User: The target is an ACT domain-containing protein from Pseudomonadota.

Target sequence: MPAISNLPTLLAAMAPVLRPGVFVFCEMPELDGPTLAELSPVVVVQEGEAVTVVVSQDVAVAHGLTFGPAMRMISLTVHSALEAVGLTAAFATALAEAGVGANVVAGSRHDHIFVPEHQAEEAMTALKALQARSRG

Starting nanobody (VHH), numbered sequentially along the chain: QVQLAETGGGLVQPGGARTLSCAASESILSILIMGWYRQAPGKPRELVAEIWSFGVINYGDSLKGRFTISRDNAANTVNLQMNNLAPEDTALYYCNAFKISSKGPGEYWGQGTQVTVSS

Model: All structures and outcomes here are computational predictions, not laboratory measurements.

User: What does N58Y do in the binder's CDR2?

Model: It leaves predicted binding about the same. Asn58 rests against the target's Pro8, and the larger Tyr58 reaches Leu7 as well. The extra contact brings no clear benefit, so the starting design remains the running best.

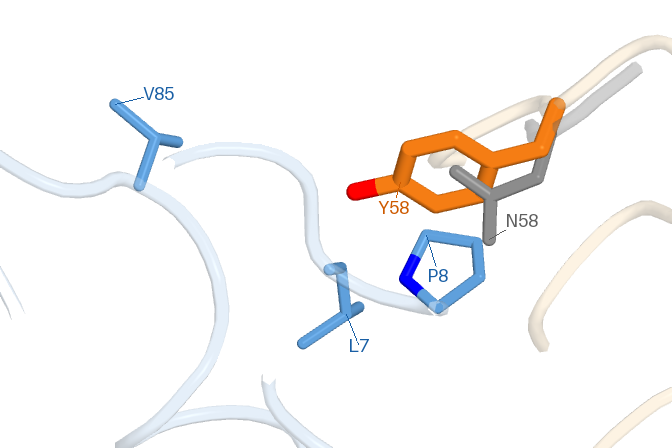
N58Y beside target Leu7, Pro8 and Val85, with the old side chain in gray, the new one in orange and target residues in blue. Dashes in these pictures mark polar contacts in a single prediction; a bond that most other predictions lack is treated as absent in the text.

User: How about I33V/S53R/N58R/I100Y, spread over all three CDRs?

Model: This candidate is a far poorer predicted binder and is dropped. In the running best, Ile33 meets target Arg133, Ser53 grazes Thr93, Asn58 meets Pro8, and Ile100 nestles among Ala94, Glu97, Ala98 and Ala126. The variant cannot be placed reliably on the target. Tyrosine may be too bulky for that alanine-rich patch, but any of the mutations could contribute.

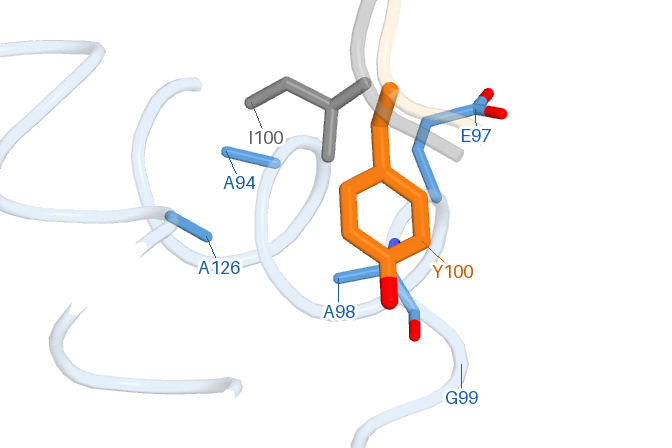
I100Y laid onto the earlier design's pose, with target Ala94, Glu97, Ala98 and Ala126.

User: And I33V alone, in CDR1?

Model: It is computed to be neutral. Valine is a carbon smaller than isoleucine but still lies against target Arg133, so this mutation alone is unlikely to explain the previous loss. Ile33 stays.

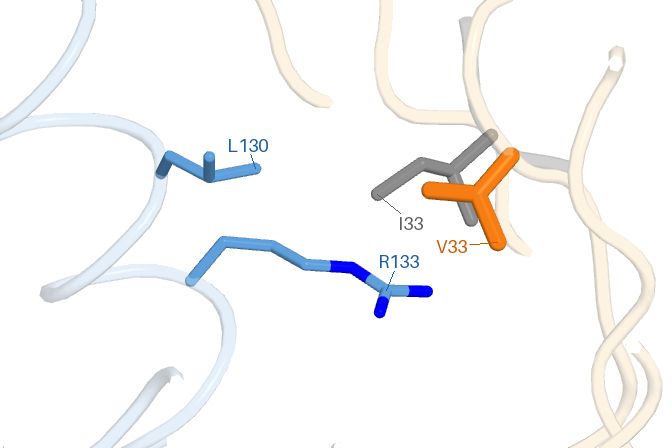
I33V with target Leu130 and Arg133.

User: What happens with S101T in CDR3?

Model: Predicted binding hardly moves. Serine and threonine both only skim the target's Glu97 and Ala98, and the added methyl group appears to find little to cover. The running best keeps Ser101.

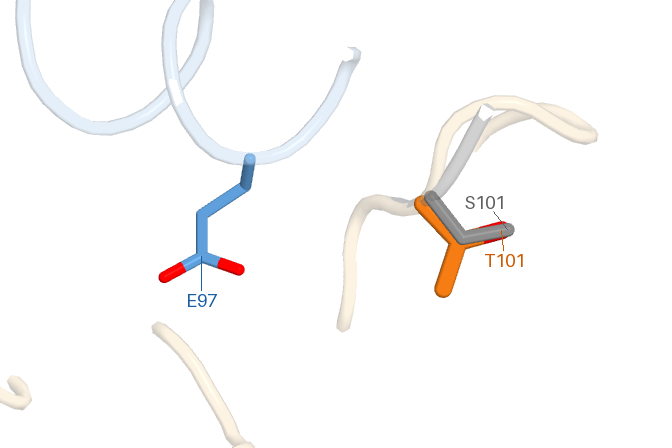
S101T near target Glu97.

User: What about S102P, next door?

Model: That mutation is predicted to improve binding, and it joins the running best. Ser102 only brushes target Glu97 and Ala98, whereas Pro102 settles onto Ala98. Proline's nonpolar ring plausibly suits the alanine methyl group better than a hydroxyl does.

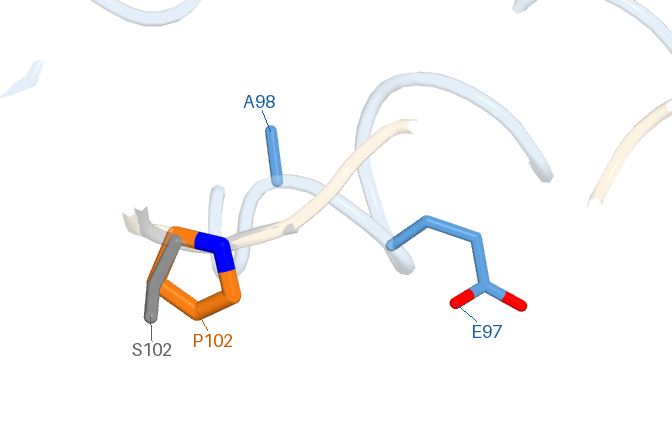
S102P with target Glu97 and Ala98.

User: How does P102V compare with that?

Model: The two are about level in predicted binding, and Pro102 is retained. Valine trades the close fit on target Ala98 for light touches on Glu97, Ala98 and Gly99. This suggests that a compact nonpolar side chain matters more here than proline's particular restraint on the backbone.

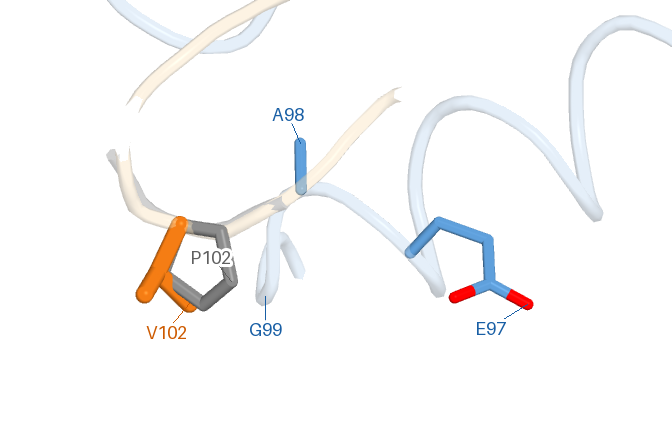
P102V with target Glu97, Ala98 and Gly99.

User: Further along CDR3, what does E107D do?

Model: It is predicted to make little difference. Glu107 is only just within reach of target Arg133, and the shorter aspartate has no persistent contact with the target. There seems to be little to lose at this stage, and Glu107 stays.

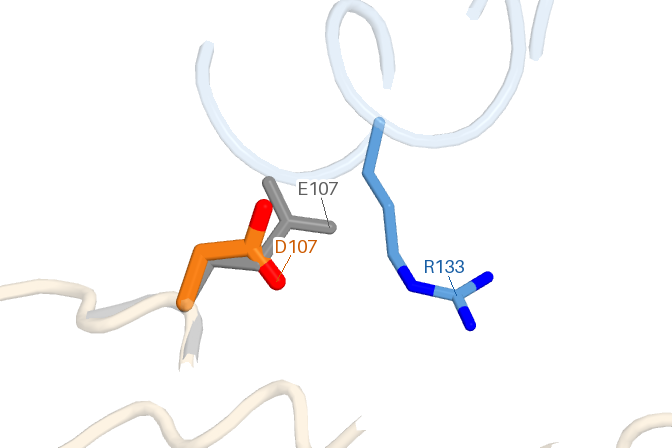
E107D near target Arg133.

User: And the same shortening in CDR2, E50D?

Model: The computed effect is neutral. Glu50 forms a salt bridge with target Arg133, and Asp50 preserves it. Arginine's long, flexible side chain can probably accommodate either acid. The running best keeps Glu50.

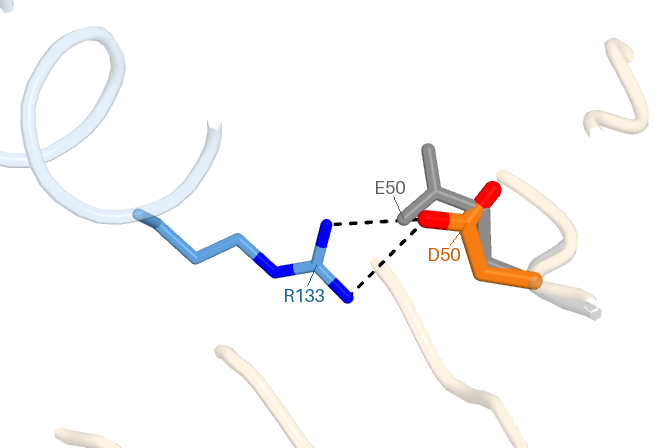
E50D with target Arg133.

User: How does L32D/F54Y/F98Y/P102V fare?

Model: It is predicted to diminish binding sharply and is set aside. In the running best, CDR1's Leu32 covers target Thr93 and Ala94, CDR2's Phe54 lies over Ala89, Ala90 and Thr93, CDR3's Phe98 meets Ala129, Leu130 and Arg133, and Pro102 sits on Ala98. No trustworthy arrangement emerges for the variant. Burying a charge and new hydroxyls against largely nonpolar helix faces could be costly, though only P102V, neutral alone, has been examined separately.

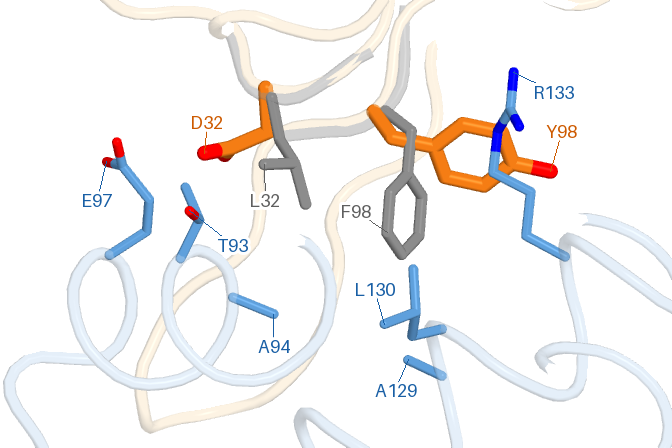
F98Y and L32D laid onto the earlier design's pose, with target Thr93, Ala94, Ala129, Leu130 and Arg133.

User: What about V56Y in CDR2?

Model: This candidate is a better predicted binder and becomes the running best. Val56 scarcely reaches the target's Leu7, while Tyr56 lies against it. The longer aromatic side chain probably closes a gap and gives the leucine a broad surface to rest on.

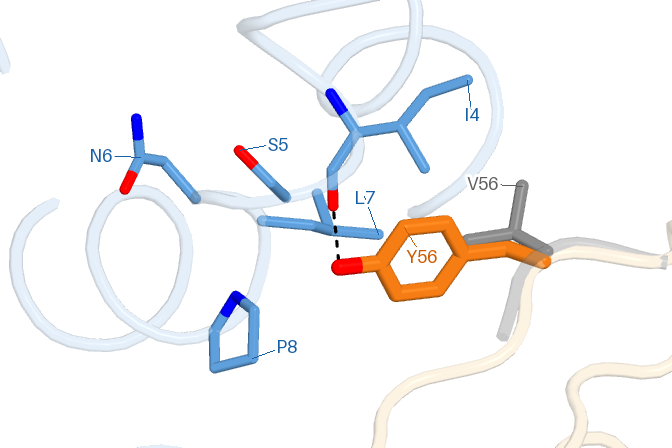
V56Y beside the target stretch from Ile4 to Pro8, including Leu7.

User: What comes of L32T/Y56F/N96H/P102I?

Model: The combination is computed to be strongly unfavorable, so none of it carries forward. It alters Leu32 on target Thr93 and Ala94, Tyr56 on Leu7, Pro102 on Ala98, and CDR3's Asn96, which hydrogen-bonds to Arg133. The variant's placement is too uncertain to read new contacts from. Histidine might fit poorly beside the arginine, or threonine might cover the helix less well, but the cause is unresolved.

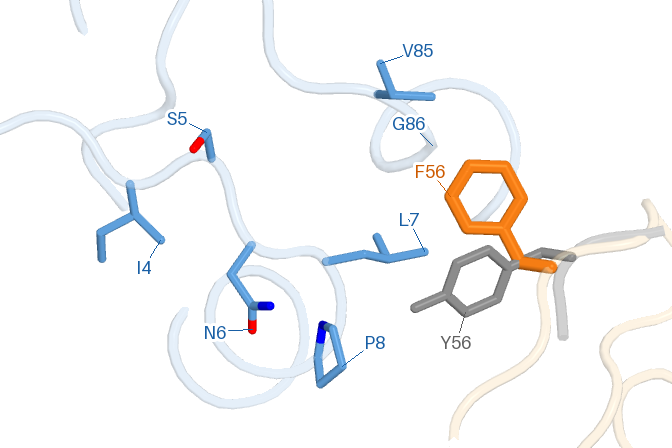
Y56F with target Asn6, Leu7, Pro8 and Val85.

User: What does I100H do by itself in CDR3?

Model: It is predicted to impair binding severely, and Ile100 stays. Isoleucine fits among target Ala94, Glu97, Ala98 and Ala126, whereas with histidine the nanobody has no dependable position on the target. Because this is a single mutation, the loss traces to position 100. A flat, polar ring is probably a poor substitute for a branched hydrocarbon among those methyl groups.

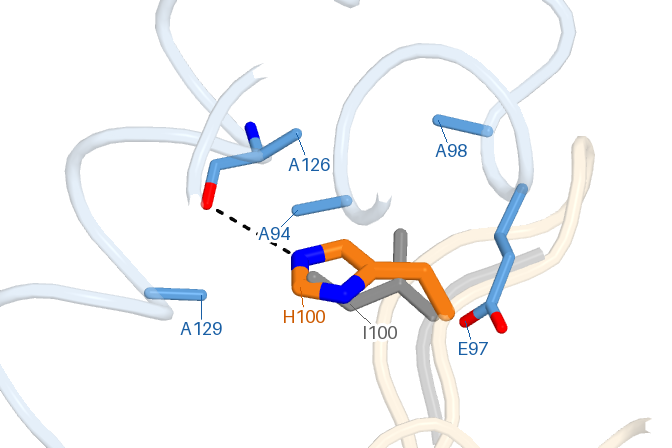
I100H with target Ala94, Glu97, Ala98, Ala126 and Ala129.

User: How about L29V/L32I/N58Y/N96D?

Model: Together they are predicted to boost binding, and all four enter the running best. Asp96 forms a salt bridge with target Arg133 where asparagine offers a hydrogen bond. Tyr58 firms up a marginal contact with target Pro8, Ile32 covers Thr93 and Ala94 as leucine does, and CDR1 position 29 has no lasting target contact before or after.

Elsewhere, binder Tyr56 gains a hydrogen bond to the backbone of target Leu7, Glu107 gains a salt bridge to Arg133, and Ile100 loses touch with Ala126. Better charge pairing around the arginine is a plausible explanation, but no single mutation can take the credit.

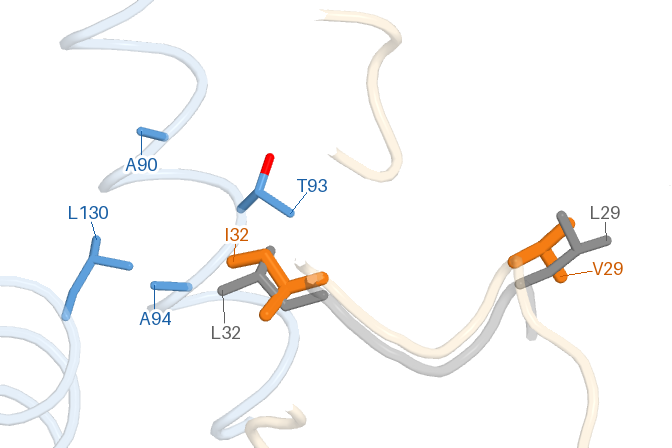
L32I and L29V with target Ala90, Thr93, Ala94 and Leu130.

User: Back in CDR3, what does S101R do?

Model: It makes a poorer predicted binder and is not kept. Like serine, Arg101 only skims target Glu97 and Ala98, forming no salt bridge with the glutamate. Meanwhile binder Tyr56 loses its hydrogen bond to target Leu7, Phe98 loses Leu130, and Pro105 loses Thr125. The large side chain may shift how the whole nanobody sits.

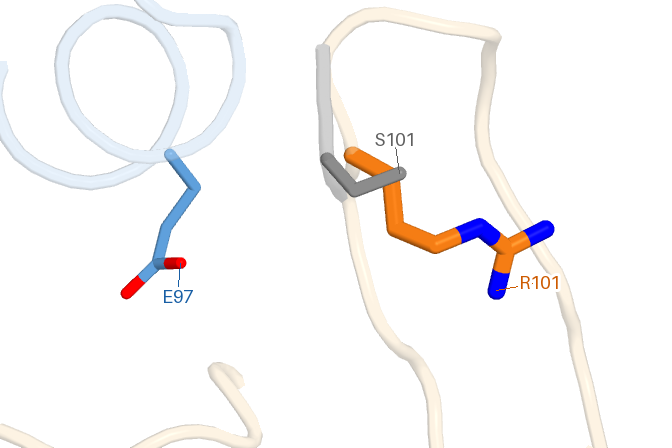
S101R near target Glu97.

User: And Y56T in CDR2?

Model: This is computed to be unfavorable, so Tyr56 remains. Tyrosine both lies against target Leu7 and hydrogen-bonds to its backbone, while threonine makes no stable contact. Binder Tyr58 picks up Leu7, apparently without compensating. Taken with the earlier valine, this suggests that short side chains cannot span the distance from position 56.

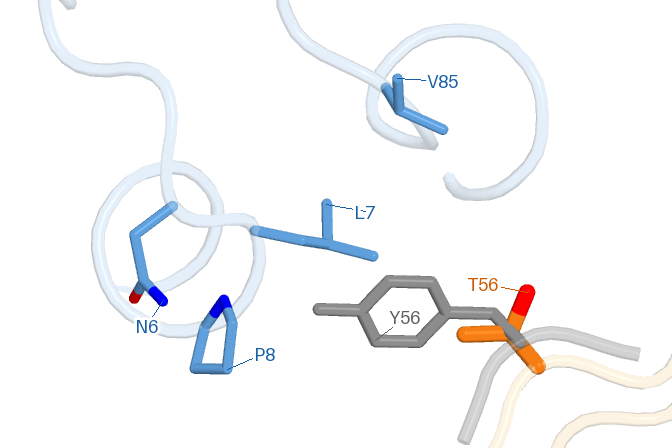
Y56T with target Asn6, Leu7, Pro8 and Val85.

User: What about S101G?

Model: It is predicted to diminish binding, and Ser101 stays. The faint contacts with target Glu97 and Ala98 persist, so they do not explain the result. Glycine may loosen the loop. A preference for a small side chain, rather than none or a long one, would fit serine, threonine, arginine and glycine alike.

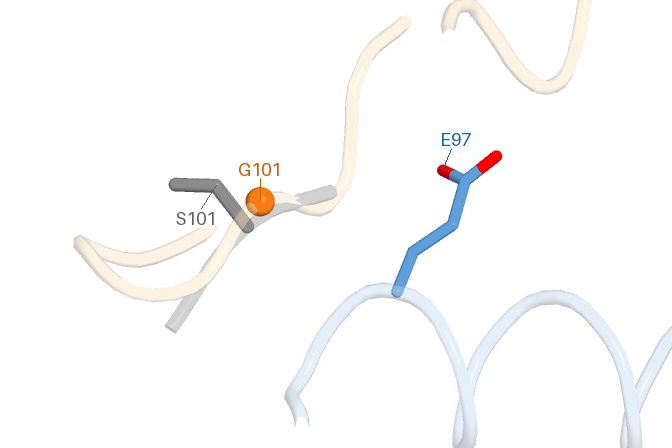
S101G near target Glu97.

User: How does W52Y in CDR2 turn out?

Model: It is computed to be favorable and is adopted into the running best. Trp52 touches target Leu7, Leu11, Ala90 and Leu130. Tyr52 keeps only Leu7 and Leu11, but binder Phe54 now reaches Leu7 too. The smaller ring may let the loop settle more comfortably around that leucine, even though it touches less of the target itself.

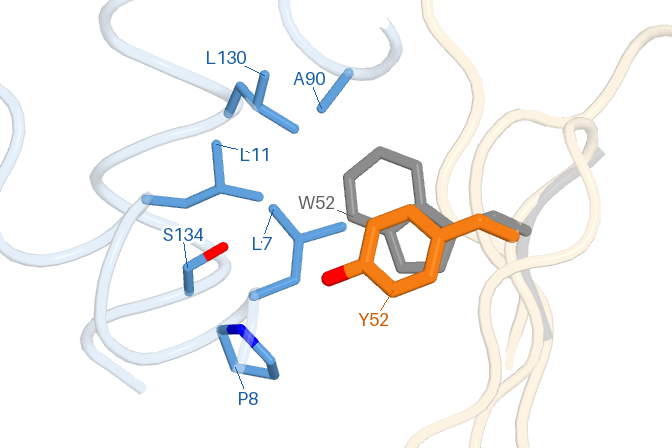
W52Y with target Leu7, Leu11, Ala90 and Leu130.

User: What is the result of I33Y/E50D/D96W/I100H?

Model: Predicted binding falls steeply, and the running best is unchanged. There, Ile33 rests against target Arg133, Glu50 and Asp96 form salt bridges to it, and Ile100 meets Ala94, Glu97 and Ala98. The variant yields no credible bound arrangement. I100H, very unfavorable alone in an earlier design, may be enough to explain this, whereas E50D alone is neutral. Removing an acid and crowding the arginine with large rings could add to the loss.

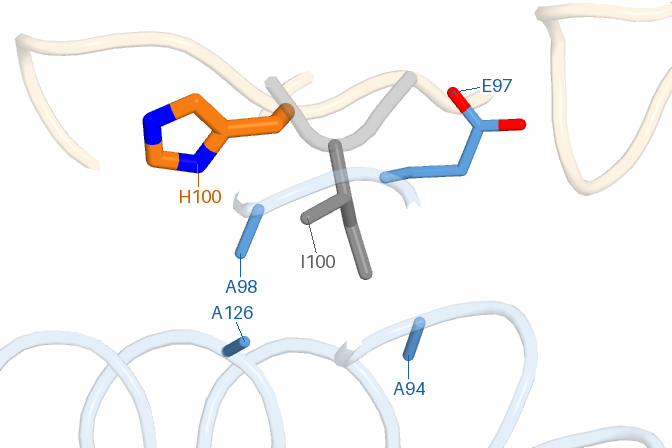
I100H laid onto the earlier design's pose, with target Ala94, Glu97, Ala98 and Ala126.

User: Which design is best overall?

Model: It is the one carrying L29V/L32I/W52Y/V56Y/N58Y/N96D/S102P. It is a far better predicted binder than the start, and its interface is modelled with confidence.

Its sequence is: QVQLAETGGGLVQPGGARTLSCAASESIVSIIIMGWYRQAPGKPRELVAEIYSFGYIYYGDSLKGRFTISRDNAANTVNLQMNNLAPEDTALYYCDAFKISPKGPGEYWGQGTQVTVSS

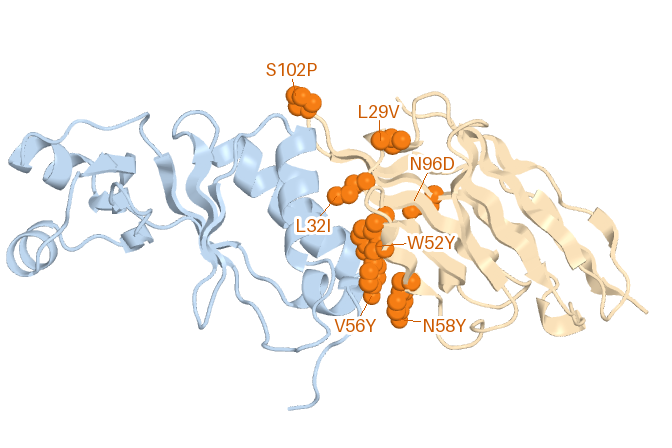
The whole final complex, with the target in pale blue, the binder in pale orange and side chains that differ from the start as orange spheres.

User: So what does this target want from a binder?

Model: The predictions favor nonpolar cover for its alanine-rich helices and acidic partners for its Arg133. Binder Glu50, Asp96 and Glu107 form salt bridges with that arginine, framework Tyr37 hydrogen-bonds to it, and Ile33 and Phe98 flank it. Aspartate at 50 and valine at 33 are each tolerated.

Along the helices, the favored design uses aliphatic side chains: Ile32 on target Thr93 and Ala94, Ile100 on Ala94, Glu97 and Ala98, and proline at 102 on Ala98, where valine does about as well. Binder Phe98 also covers target Ala129 and Leu130, with Pro105 on Thr125 and Ala129.

Around target Leu7, the predictions favor CDR2 aromatics. Tyrosine is preferred to tryptophan at 52 and to valine or threonine at 56. Phe54 links target Leu7 with Ala89 and Ala90, and Tyr58 lies on Asn6 and Pro8, though N58Y alone is neutral.

They argue against histidine at binder position 100, short side chains at 56, and arginine or glycine at 101. Polar residues at 32 and rings at 96 also merit caution, although they appear only alongside other mutations.